# A minibinder against the DUF1918 domain-containing protein of Agrococcus jejuensis

An arginine stands out on the DUF1918 domain-containing protein of Agrococcus jejuensis, the target considered here. It follows two glycines, an isoleucine and a valine in a loop, placing a positive charge beside accessible backbone and hydrophobic side chains. All structures and binding outcomes described here come from computational prediction, and none has been measured in the laboratory.

Target sequence: MATHDLSIGARVRSTIDLGGIVRPFIQAGEPGRIEALDDEGGYVVRFDACHRSMGVHADEVARAEEPARR

Starting minibinder, 81 residues: SDEELEEVLRIVEGFSPKVREAFEKVIREYLEVESEEDKEEIIRKLLRLARAVKNGKPYSKPNHAKAELKELLKIVREANQ

Predicted structure:
């Protein structure tokens, strides 16, 4: 049974540069938000720099805190 | 092109079984694509992915390459509709 450490709505950042071949390129550290969970323990993430969501493996993102308001 | 496919197959032959199977799944469905324009787009991406995995950059772990392959499989299936 697949498990998920992150939930829908969680704020995340990419842990590596990812994409750029099939998925849009996302620079390491790019923030995003989880939109869905997949049945293999991965996620669908909407990165702030991207106009569409993409599938990611759980190792490609990590939990991040909301940026402080100025 | 047939040359690009042969290069992909040569590269993939050297991968771990799980990564190889993920590529082969996409390749099997790629062969069913009728549009030559779509086939060229897909095979080019397959070749770039295979080379990236072979070189270990940017994919230091197999799971990251599998995420690209999952997205590519979606494109192949849409091309086959």
């Amino acid at each position: 049974m697949a498990t998920h450490d992150l939930s829908i709505g969680a704020r995340v950042r990419s842990t590596i540069d990812l994409g750029g071949i099939v998925r849009p390129f996302i620079q390491a550290g790019e923030p995003g938000r989880i939109e869905a969970l997949d049945d293999e323990g991965g996620y669908v993430v909407r990165f702030d720099a991207c106009h569409r969501s993409m599938g990611v493996h759980a190792d490609e993102v990590a939990r991040a805190e909301e940026p402080a308001r100025r | 092109s047939d040359e690009e496919l042969e290069e992909v197959l040569r590269i993939v032959e050297g991968f771990s079984p799980k990564v190889r199977e993920a590529f082969e799944k996409v390749i099997r469905e790629y062969l069913e694509v009728e549009s030559e324009e779509d086939k060229e787009e897909i095979i080019r991406k397959l070749l770039r992915l295979a080379r990236a995995v072979k070189n270990g950059k940017p994919y230091s772990k197999p799971n990251h390459a599998k995420a690209e392959l999952k997205e590519l499989l979606k494109i192949v299936r849409e091309a086959n509709q």

Initially, binder Glu68, on helix 4, forms a salt bridge with this arginine, Arg23, and hydrogen bonds with the target backbone at Gly19, Val22 and Arg23. Helix 3 lies against target Ile21 and Val22, while helix 4 also reaches target Asp38, Arg52 and His57. Each round mutates the best binder so far, called the parent.

Round 1. Lys45→Asn + Asn63→Leu + Ala67→Arg + Lys70→Leu in the binder is expected to lower affinity for the target sharply. No reliable complex emerges. In the parent, Lys45 rests on target Val22, Asn63 hydrogen bonds to target His57, and Lys70 pairs with target Asp38 and Glu40. Losing these contacts, or placing Arg67 near the like-charged target Arg23, could be responsible.

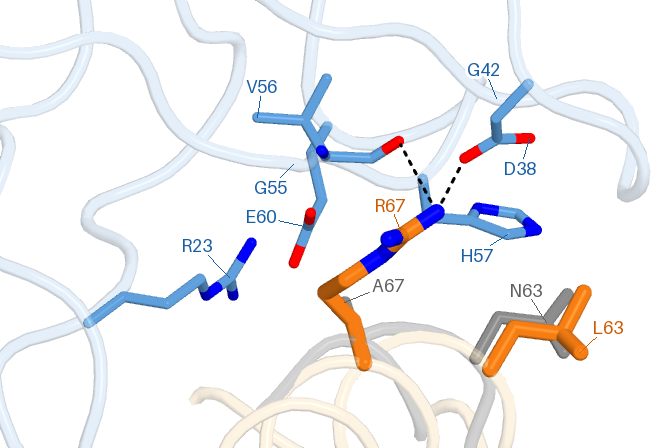
Binder Ala67→Arg and Asn63→Leu, with old side chains gray, new ones orange, and target residues including Arg23, His57 and Glu60 blue. Throughout, dashed lines are the polar contacts of just the one model drawn; the text follows the consensus of the predictions, so the two can differ.

Round 2. As for Tyr59→Lys + Ala67→Met, the binder ends up with better predicted binding. Where Ala67 only grazed the target, Met67 lies across target Gly55, Val56 and His57. Binder position 59 gives up its packing against target Ile21, and binder Leu49 loses target Val22. The added methionine surface plausibly outweighs these losses, although neither mutation is tested alone. Both are carried forward.

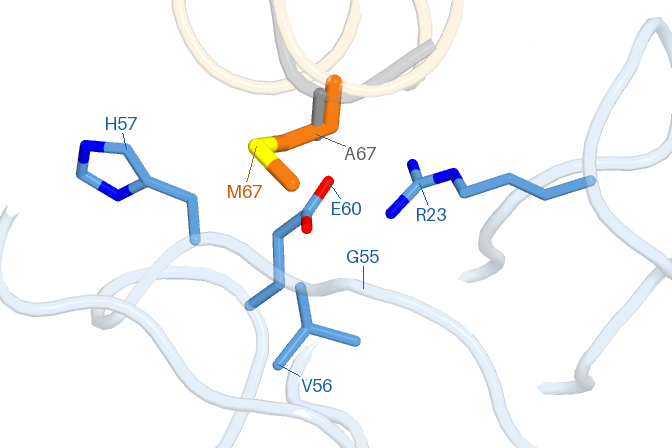
Binder Ala67→Met beside target Gly55, Val56 and His57.

Round 3. The Lys45→Phe + Glu68→Ile variant may well bind far less tightly than the parent, according to the prediction. Its placement is uncertain. Isoleucine can reproduce neither the backbone hydrogen bonds of Glu68 nor its salt bridge to target Arg23, a likely cost, though the bulk of Phe45 near target Val22 may contribute.

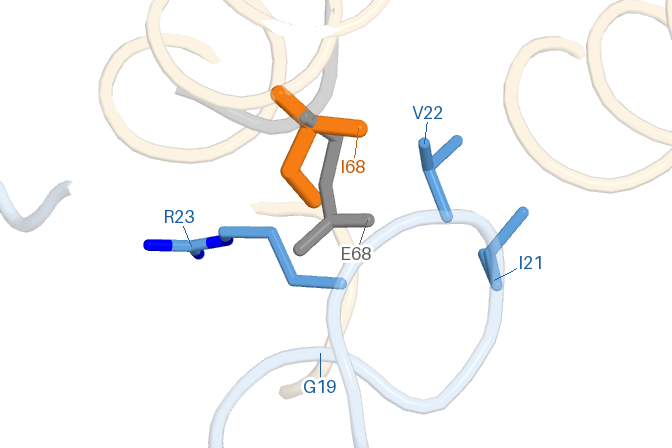
Binder Glu68→Ile, overlaid on the parent's pose, with target Gly19, Ile21, Val22 and Arg23.

Round 4. The Lys25→Arg variant's computed affinity probably stays level with the parent's. Neither side chain makes lasting contact with the target from this position on helix 2, and the charge is conserved. The mutation is not kept.

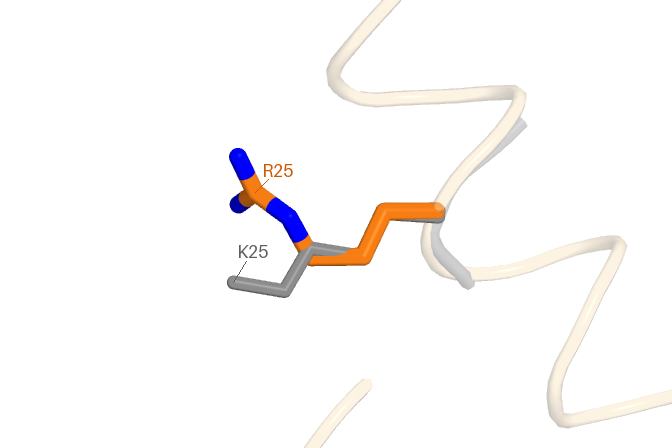
Binder Lys25→Arg, with no target residue close enough to draw.

Round 5. In the His64→Thr variant, predicted recognition of the target is intact. Threonine gives up the histidine's packing against target Ile16 and Glu60 but still hydrogen bonds to the latter, suggesting that the ring is dispensable. The parent retains His64.

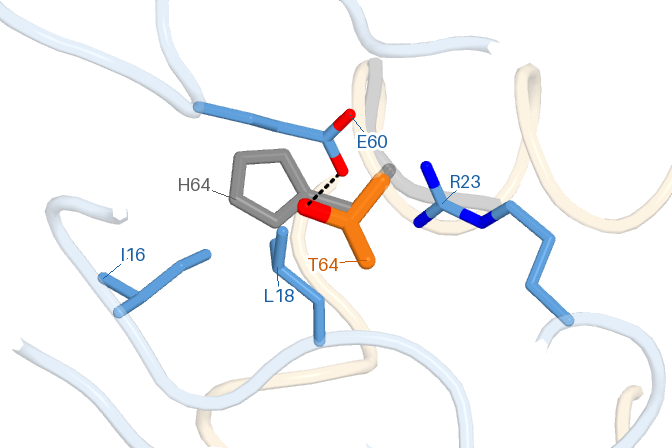
Binder His64→Thr near target Ile16, Leu18, Arg23 and Glu60.

Round 6. Lys59→Arg + Glu68→Asp + Lys70→Arg + Glu71→Arg is expected to reduce affinity greatly. The binder finds no dependable position. Asp68 shortens the reach toward the target loop, while Arg71 puts a positive charge where glutamate paired with target Arg52. Either seems more disruptive than the two lysine replacements, which conserve charge.

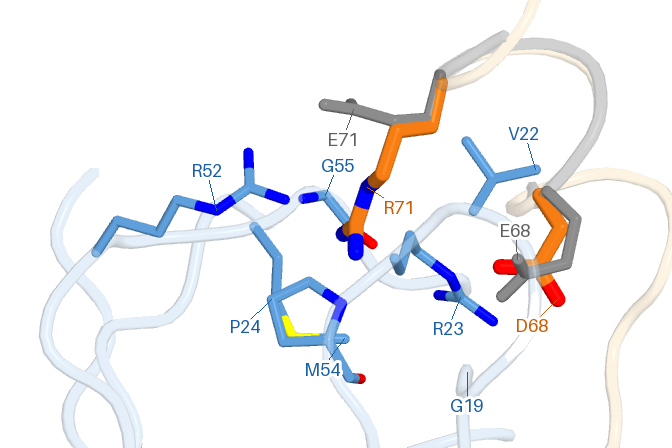
Binder Glu68→Asp and Glu71→Arg, overlaid on the parent's pose, near target Val22, Arg23 and Arg52.

Round 7. With Leu72→Arg, the binder ends up binding far worse in the prediction. Leu72 makes a hydrophobic contact with target Val22, and this single change leaves no trustworthy complex. A long, charged side chain probably suits the valine poorly, especially with target Arg52 nearby.

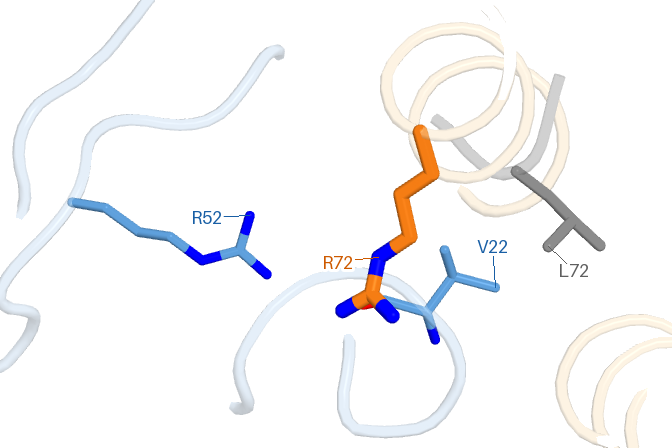
Binder Leu72→Arg, overlaid on the parent's pose, with target Val22 and Arg52.

Round 8. Taken together, Arg48→Met + Leu72→Phe gives a variant predicted to bind much less tightly than the parent. Its contacts cannot be assigned reliably. Methionine cannot replace the hydrogen bond from Arg48 to the backbone of target Gly20, and phenylalanine, though hydrophobic, may be too bulky against target Val22. This round does not separate the two effects.

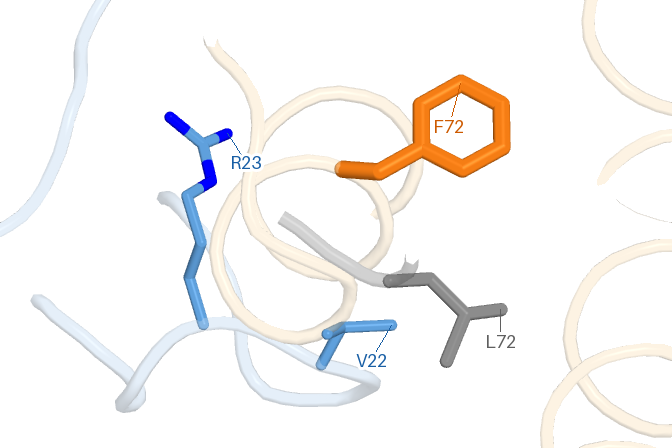
Binder Leu72→Phe, overlaid on the parent's pose, with target Val22 and Arg23.

Round 9. The Glu71→Leu variant's modelled affinity probably sinks far below the parent's. Leucine still touches target Arg23 but loses the packing against target Val22 and the salt bridge to target Arg52. Binder Lys70 also parts from target Asp38, while binder His64 gains a hydrogen bond to target Arg23. An acidic residue appears better suited to a position near two arginines.

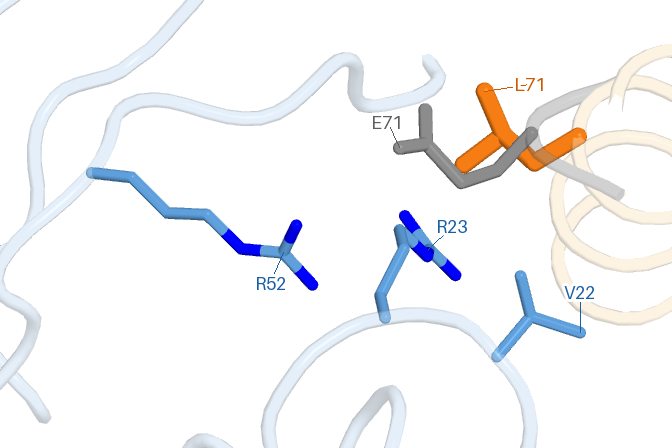
Binder Glu71→Leu beside target Val22, Arg23 and Arg52.

Round 10. In the Ala52→Val + Met67→Leu variant, predicted recognition is much poorer. Val52 now packs against target Ile21, and Leu67 adds target Arg23 to the methionine's partners, while binder Asn63 loses a hydrogen bond to target Asp59. The branched side chains may shift the fit, but the contacts do not readily explain so large a decline.

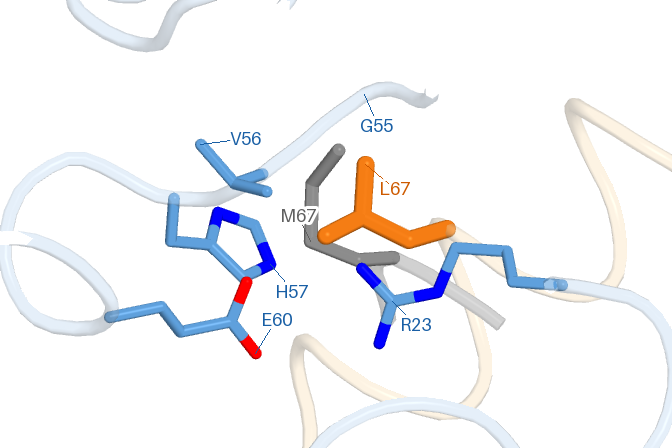
Binder Met67→Leu with target Arg23, Gly55, Val56 and His57.

Round 11. Arg48→Lys + Ala52→Val + Glu71→Arg + Leu72→Ala is expected to weaken affinity severely. No credible arrangement results. Arg71 reverses the charge facing target Arg52, and Ala72 removes most of the side chain that covered target Val22. Both positions are sensitive to single mutations, although the two changes near target Ile21 may also matter.

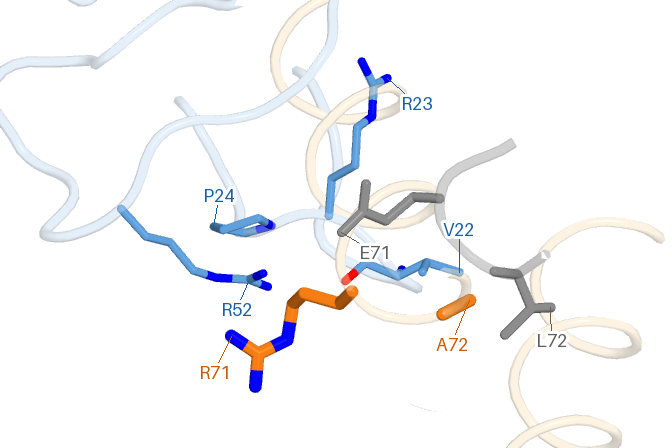
Binder Glu71→Arg and Leu72→Ala, overlaid on the parent's pose, near target Val22, Arg23 and Arg52.

Round 12. As for Glu4→Lys, the binder ends up with stronger predicted binding. Position 4, on helix 1, has no persistent target contact before or after, though binder His64 gains a hydrogen bond to target Arg23. The charge reversal presumably acts indirectly, in a way the contacts do not reveal. Lys4 is carried forward.

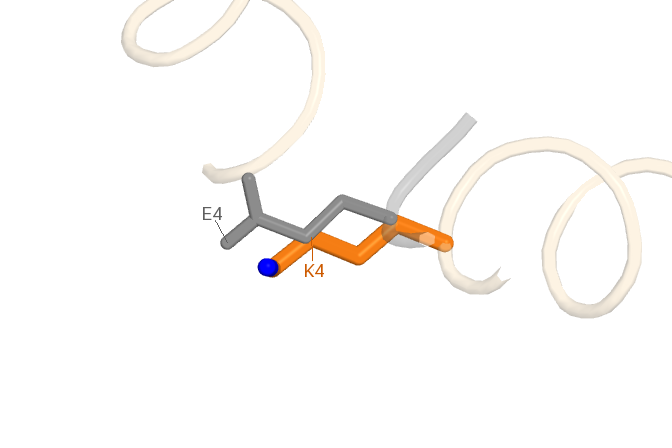
Binder Glu4→Lys, with no target residue near enough to show.

Round 13. The His64→Gln + Glu68→Ser variant may well bind far more weakly than the parent, as modelled. Its position on the target is unresolved. In the parent, His64 contacts target Leu18, Gly19 and Arg23, while Glu68 engages the loop backbone and the arginine's charge. Short, neutral Ser68 is the likelier cause, given the earlier tolerance of threonine at position 64.

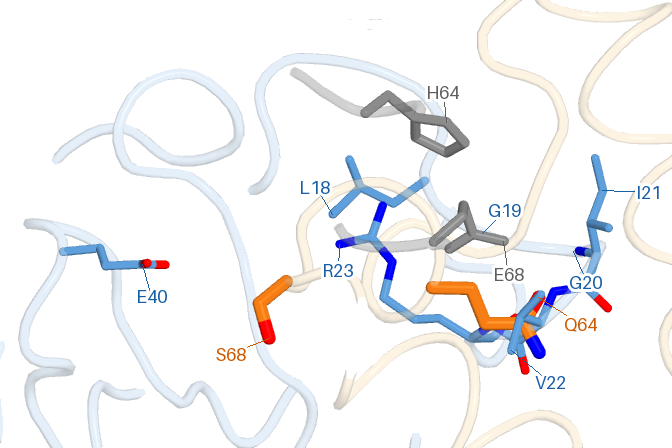
Binder Glu68→Ser and His64→Gln, overlaid on the parent's pose, along target Leu18 to Arg23.

Round 14. The Ser60→Gly + His64→Ser variant's predicted affinity probably remains level with the parent's. Binder position 60 makes no stable target contact in either form. Ser64 exchanges the histidine's loop contacts for a hydrogen bond to target Glu60. Binder Glu68, perhaps compensating, gains a hydrogen bond to the backbone of target Gly19 and packing against target Gly19 and Ile21. Neither mutation is kept.

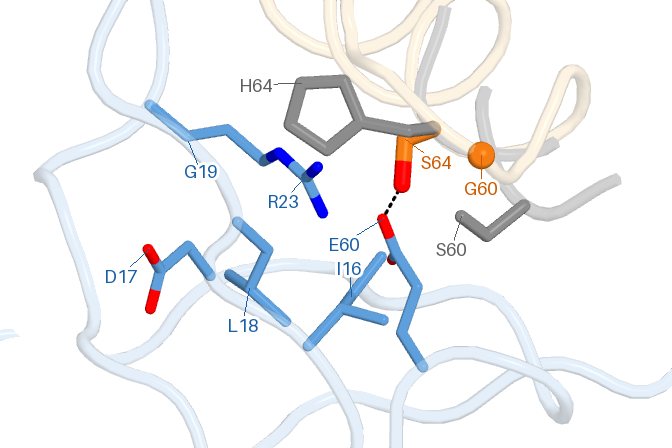
Binder His64→Ser and Ser60→Gly near target Leu18, Gly19, Arg23 and Glu60.

Round 15. In the Lys4→Glu + Arg48→Gln + His64→Asn + Glu78→Lys variant, computed recognition is poorer. Gln48 stays against target Ile21 without bonding to target Gly20, Asn64 turns from the loop to target Glu60, and binder Glu68 gains packing against target Gly19. Binder positions 4 and 78 remain outside the interface. Undoing the favorable Lys4 mutation may account for part of the decline.

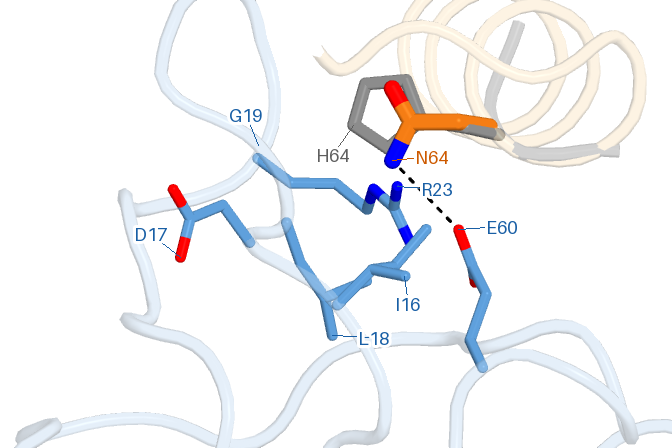
Binder His64→Asn near target Leu18, Gly19, Arg23 and Glu60.

Round 16. Arg48→Ala + Ser60→Glu + His64→Asn + Met67→His is expected to lower affinity steeply. Ala48 loses both target Gly20 and Ile21, and His67 loses target Gly55 while gaining a hydrogen bond to the backbone of target His57. Asn64 preserves the hydrogen bonds to the loop, and binder Glu60 finds no regular target partner. Reduced hydrophobic packing at positions 48 and 67 is a plausible explanation.

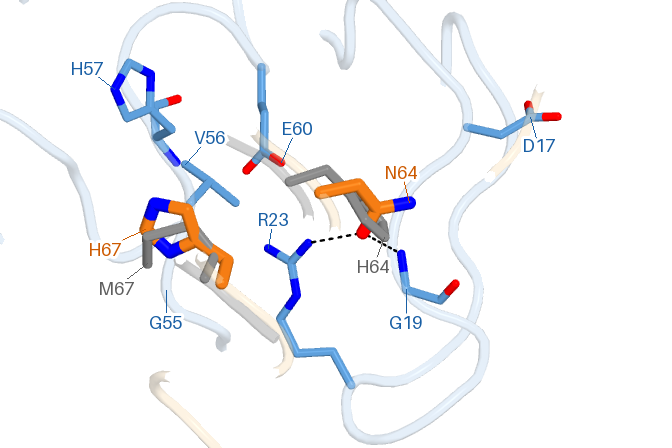
Binder Met67→His and His64→Asn with target Gly19, Arg23, Gly55, Val56 and His57.

Round 17. With Phe15→Ile + Ser16→Pro + Arg48→Met + His64→Ser, the binder ends up binding better in the prediction. Met48 keeps the packing against target Ile21 without the bond to target Gly20, which suggests that this bond is dispensable and that Phe72 was the greater liability in round 8. Ser64 again bonds to target Glu60, and binder Glu68 regains the backbone of target Gly19. Ile15 and Pro16 lie outside the interface but might reshape their loop. The gain cannot be assigned to one mutation, and all four are carried forward.

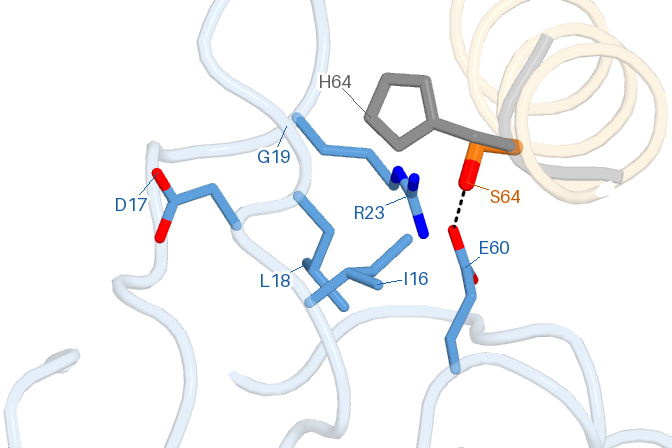
Binder His64→Ser near target Leu18, Gly19, Arg23 and Glu60.

Round 18. The Glu68→Ala + Glu71→Val variant is predicted to bind far less tightly than the parent. No convincing complex forms. Both acidic side chains beside target Val22 and Arg23 are gone, and their nonpolar replacements presumably leave the loop backbone and the arginine without these polar partners.

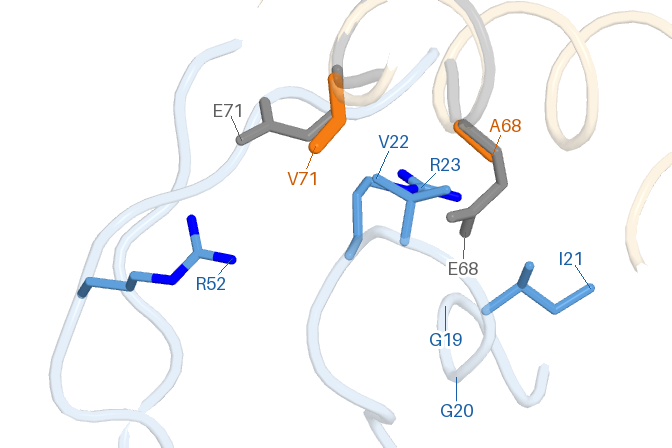
Binder Glu68→Ala and Glu71→Val, overlaid on the parent's pose, near target Gly19, Val22, Arg23 and Arg52.

Round 19. The Lys45→Arg + Glu68→Asp variant's computed affinity probably falls below the parent's. Arg45 still rests on target Val22. Asp68 keeps the salt bridge and backbone hydrogen bond to target Arg23 but loses the bonds to target Gly19 and Val22, while the backbone of binder Ser64 gains one to target Arg23. Aspartate seems to supply the charge without sufficient reach, though it is not tested alone.

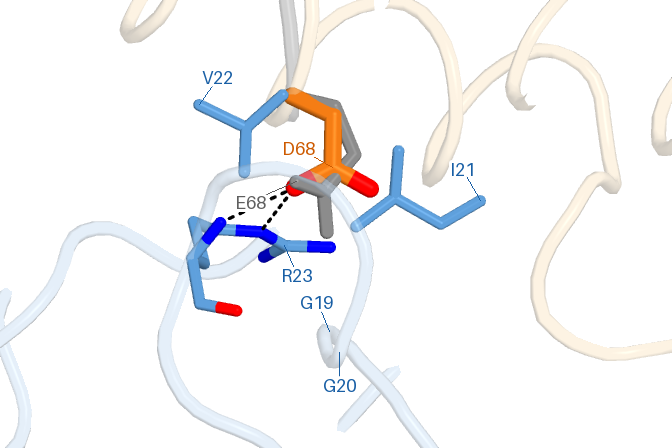
Binder Glu68→Asp along target Gly19 to Arg23.

The best design overall is that of round 17. It carries Glu4→Lys + Phe15→Ile + Ser16→Pro + Arg48→Met + Tyr59→Lys + His64→Ser + Ala67→Met, has a confidently modelled interface, and is predicted to bind far better than the starting design.

Final sequence: SDEKLEEVLRIVEGIPPKVREAFEKVIREYLEVESEEDKEEIIRKLLMLARAVKNGKPKSKPNSAKMELKELLKIVREANQ

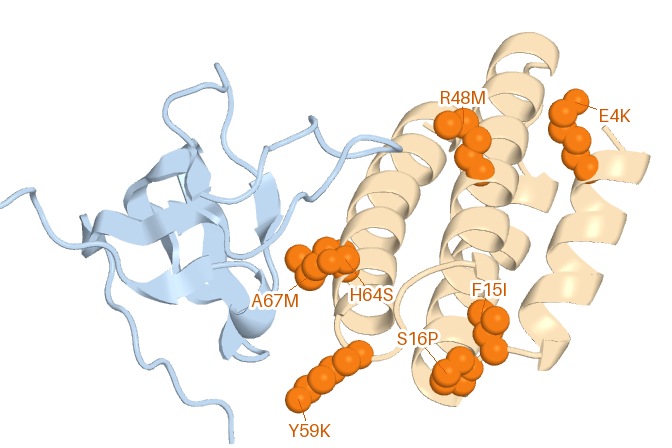
The final complex, with the target pale blue, the binder pale orange, and side chains that differ from the start as orange spheres.

The predictions favor a binder that meets the target's Gly19 to Arg23 loop with acidic side chains flanked by hydrophobic ones. Helix 4 carries most of this interface: glutamate at 68 reaches both the loop backbone and target Arg23, glutamate at 71 lies against target Val22 and Arg23, and leucine at 72 covers target Val22. Binder Glu71 also pairs with target Arg52 in earlier parents, though not in the final design.

Around this core, the favored binder has methionine at 67 across target Gly55 to His57, a side chain at 48 long enough to reach target Ile21, and a polar residue at 64, where serine suffices. It retains Lys45, Asn63 and Lys70 against target Val22, Asp59 and Asp38 respectively, although their separate contributions are untested. The predictions argue against shortening or neutralizing binder Glu68, making position 71 nonpolar or positive, and replacing Leu72 with a charged residue or, less certainly, a much larger or smaller one.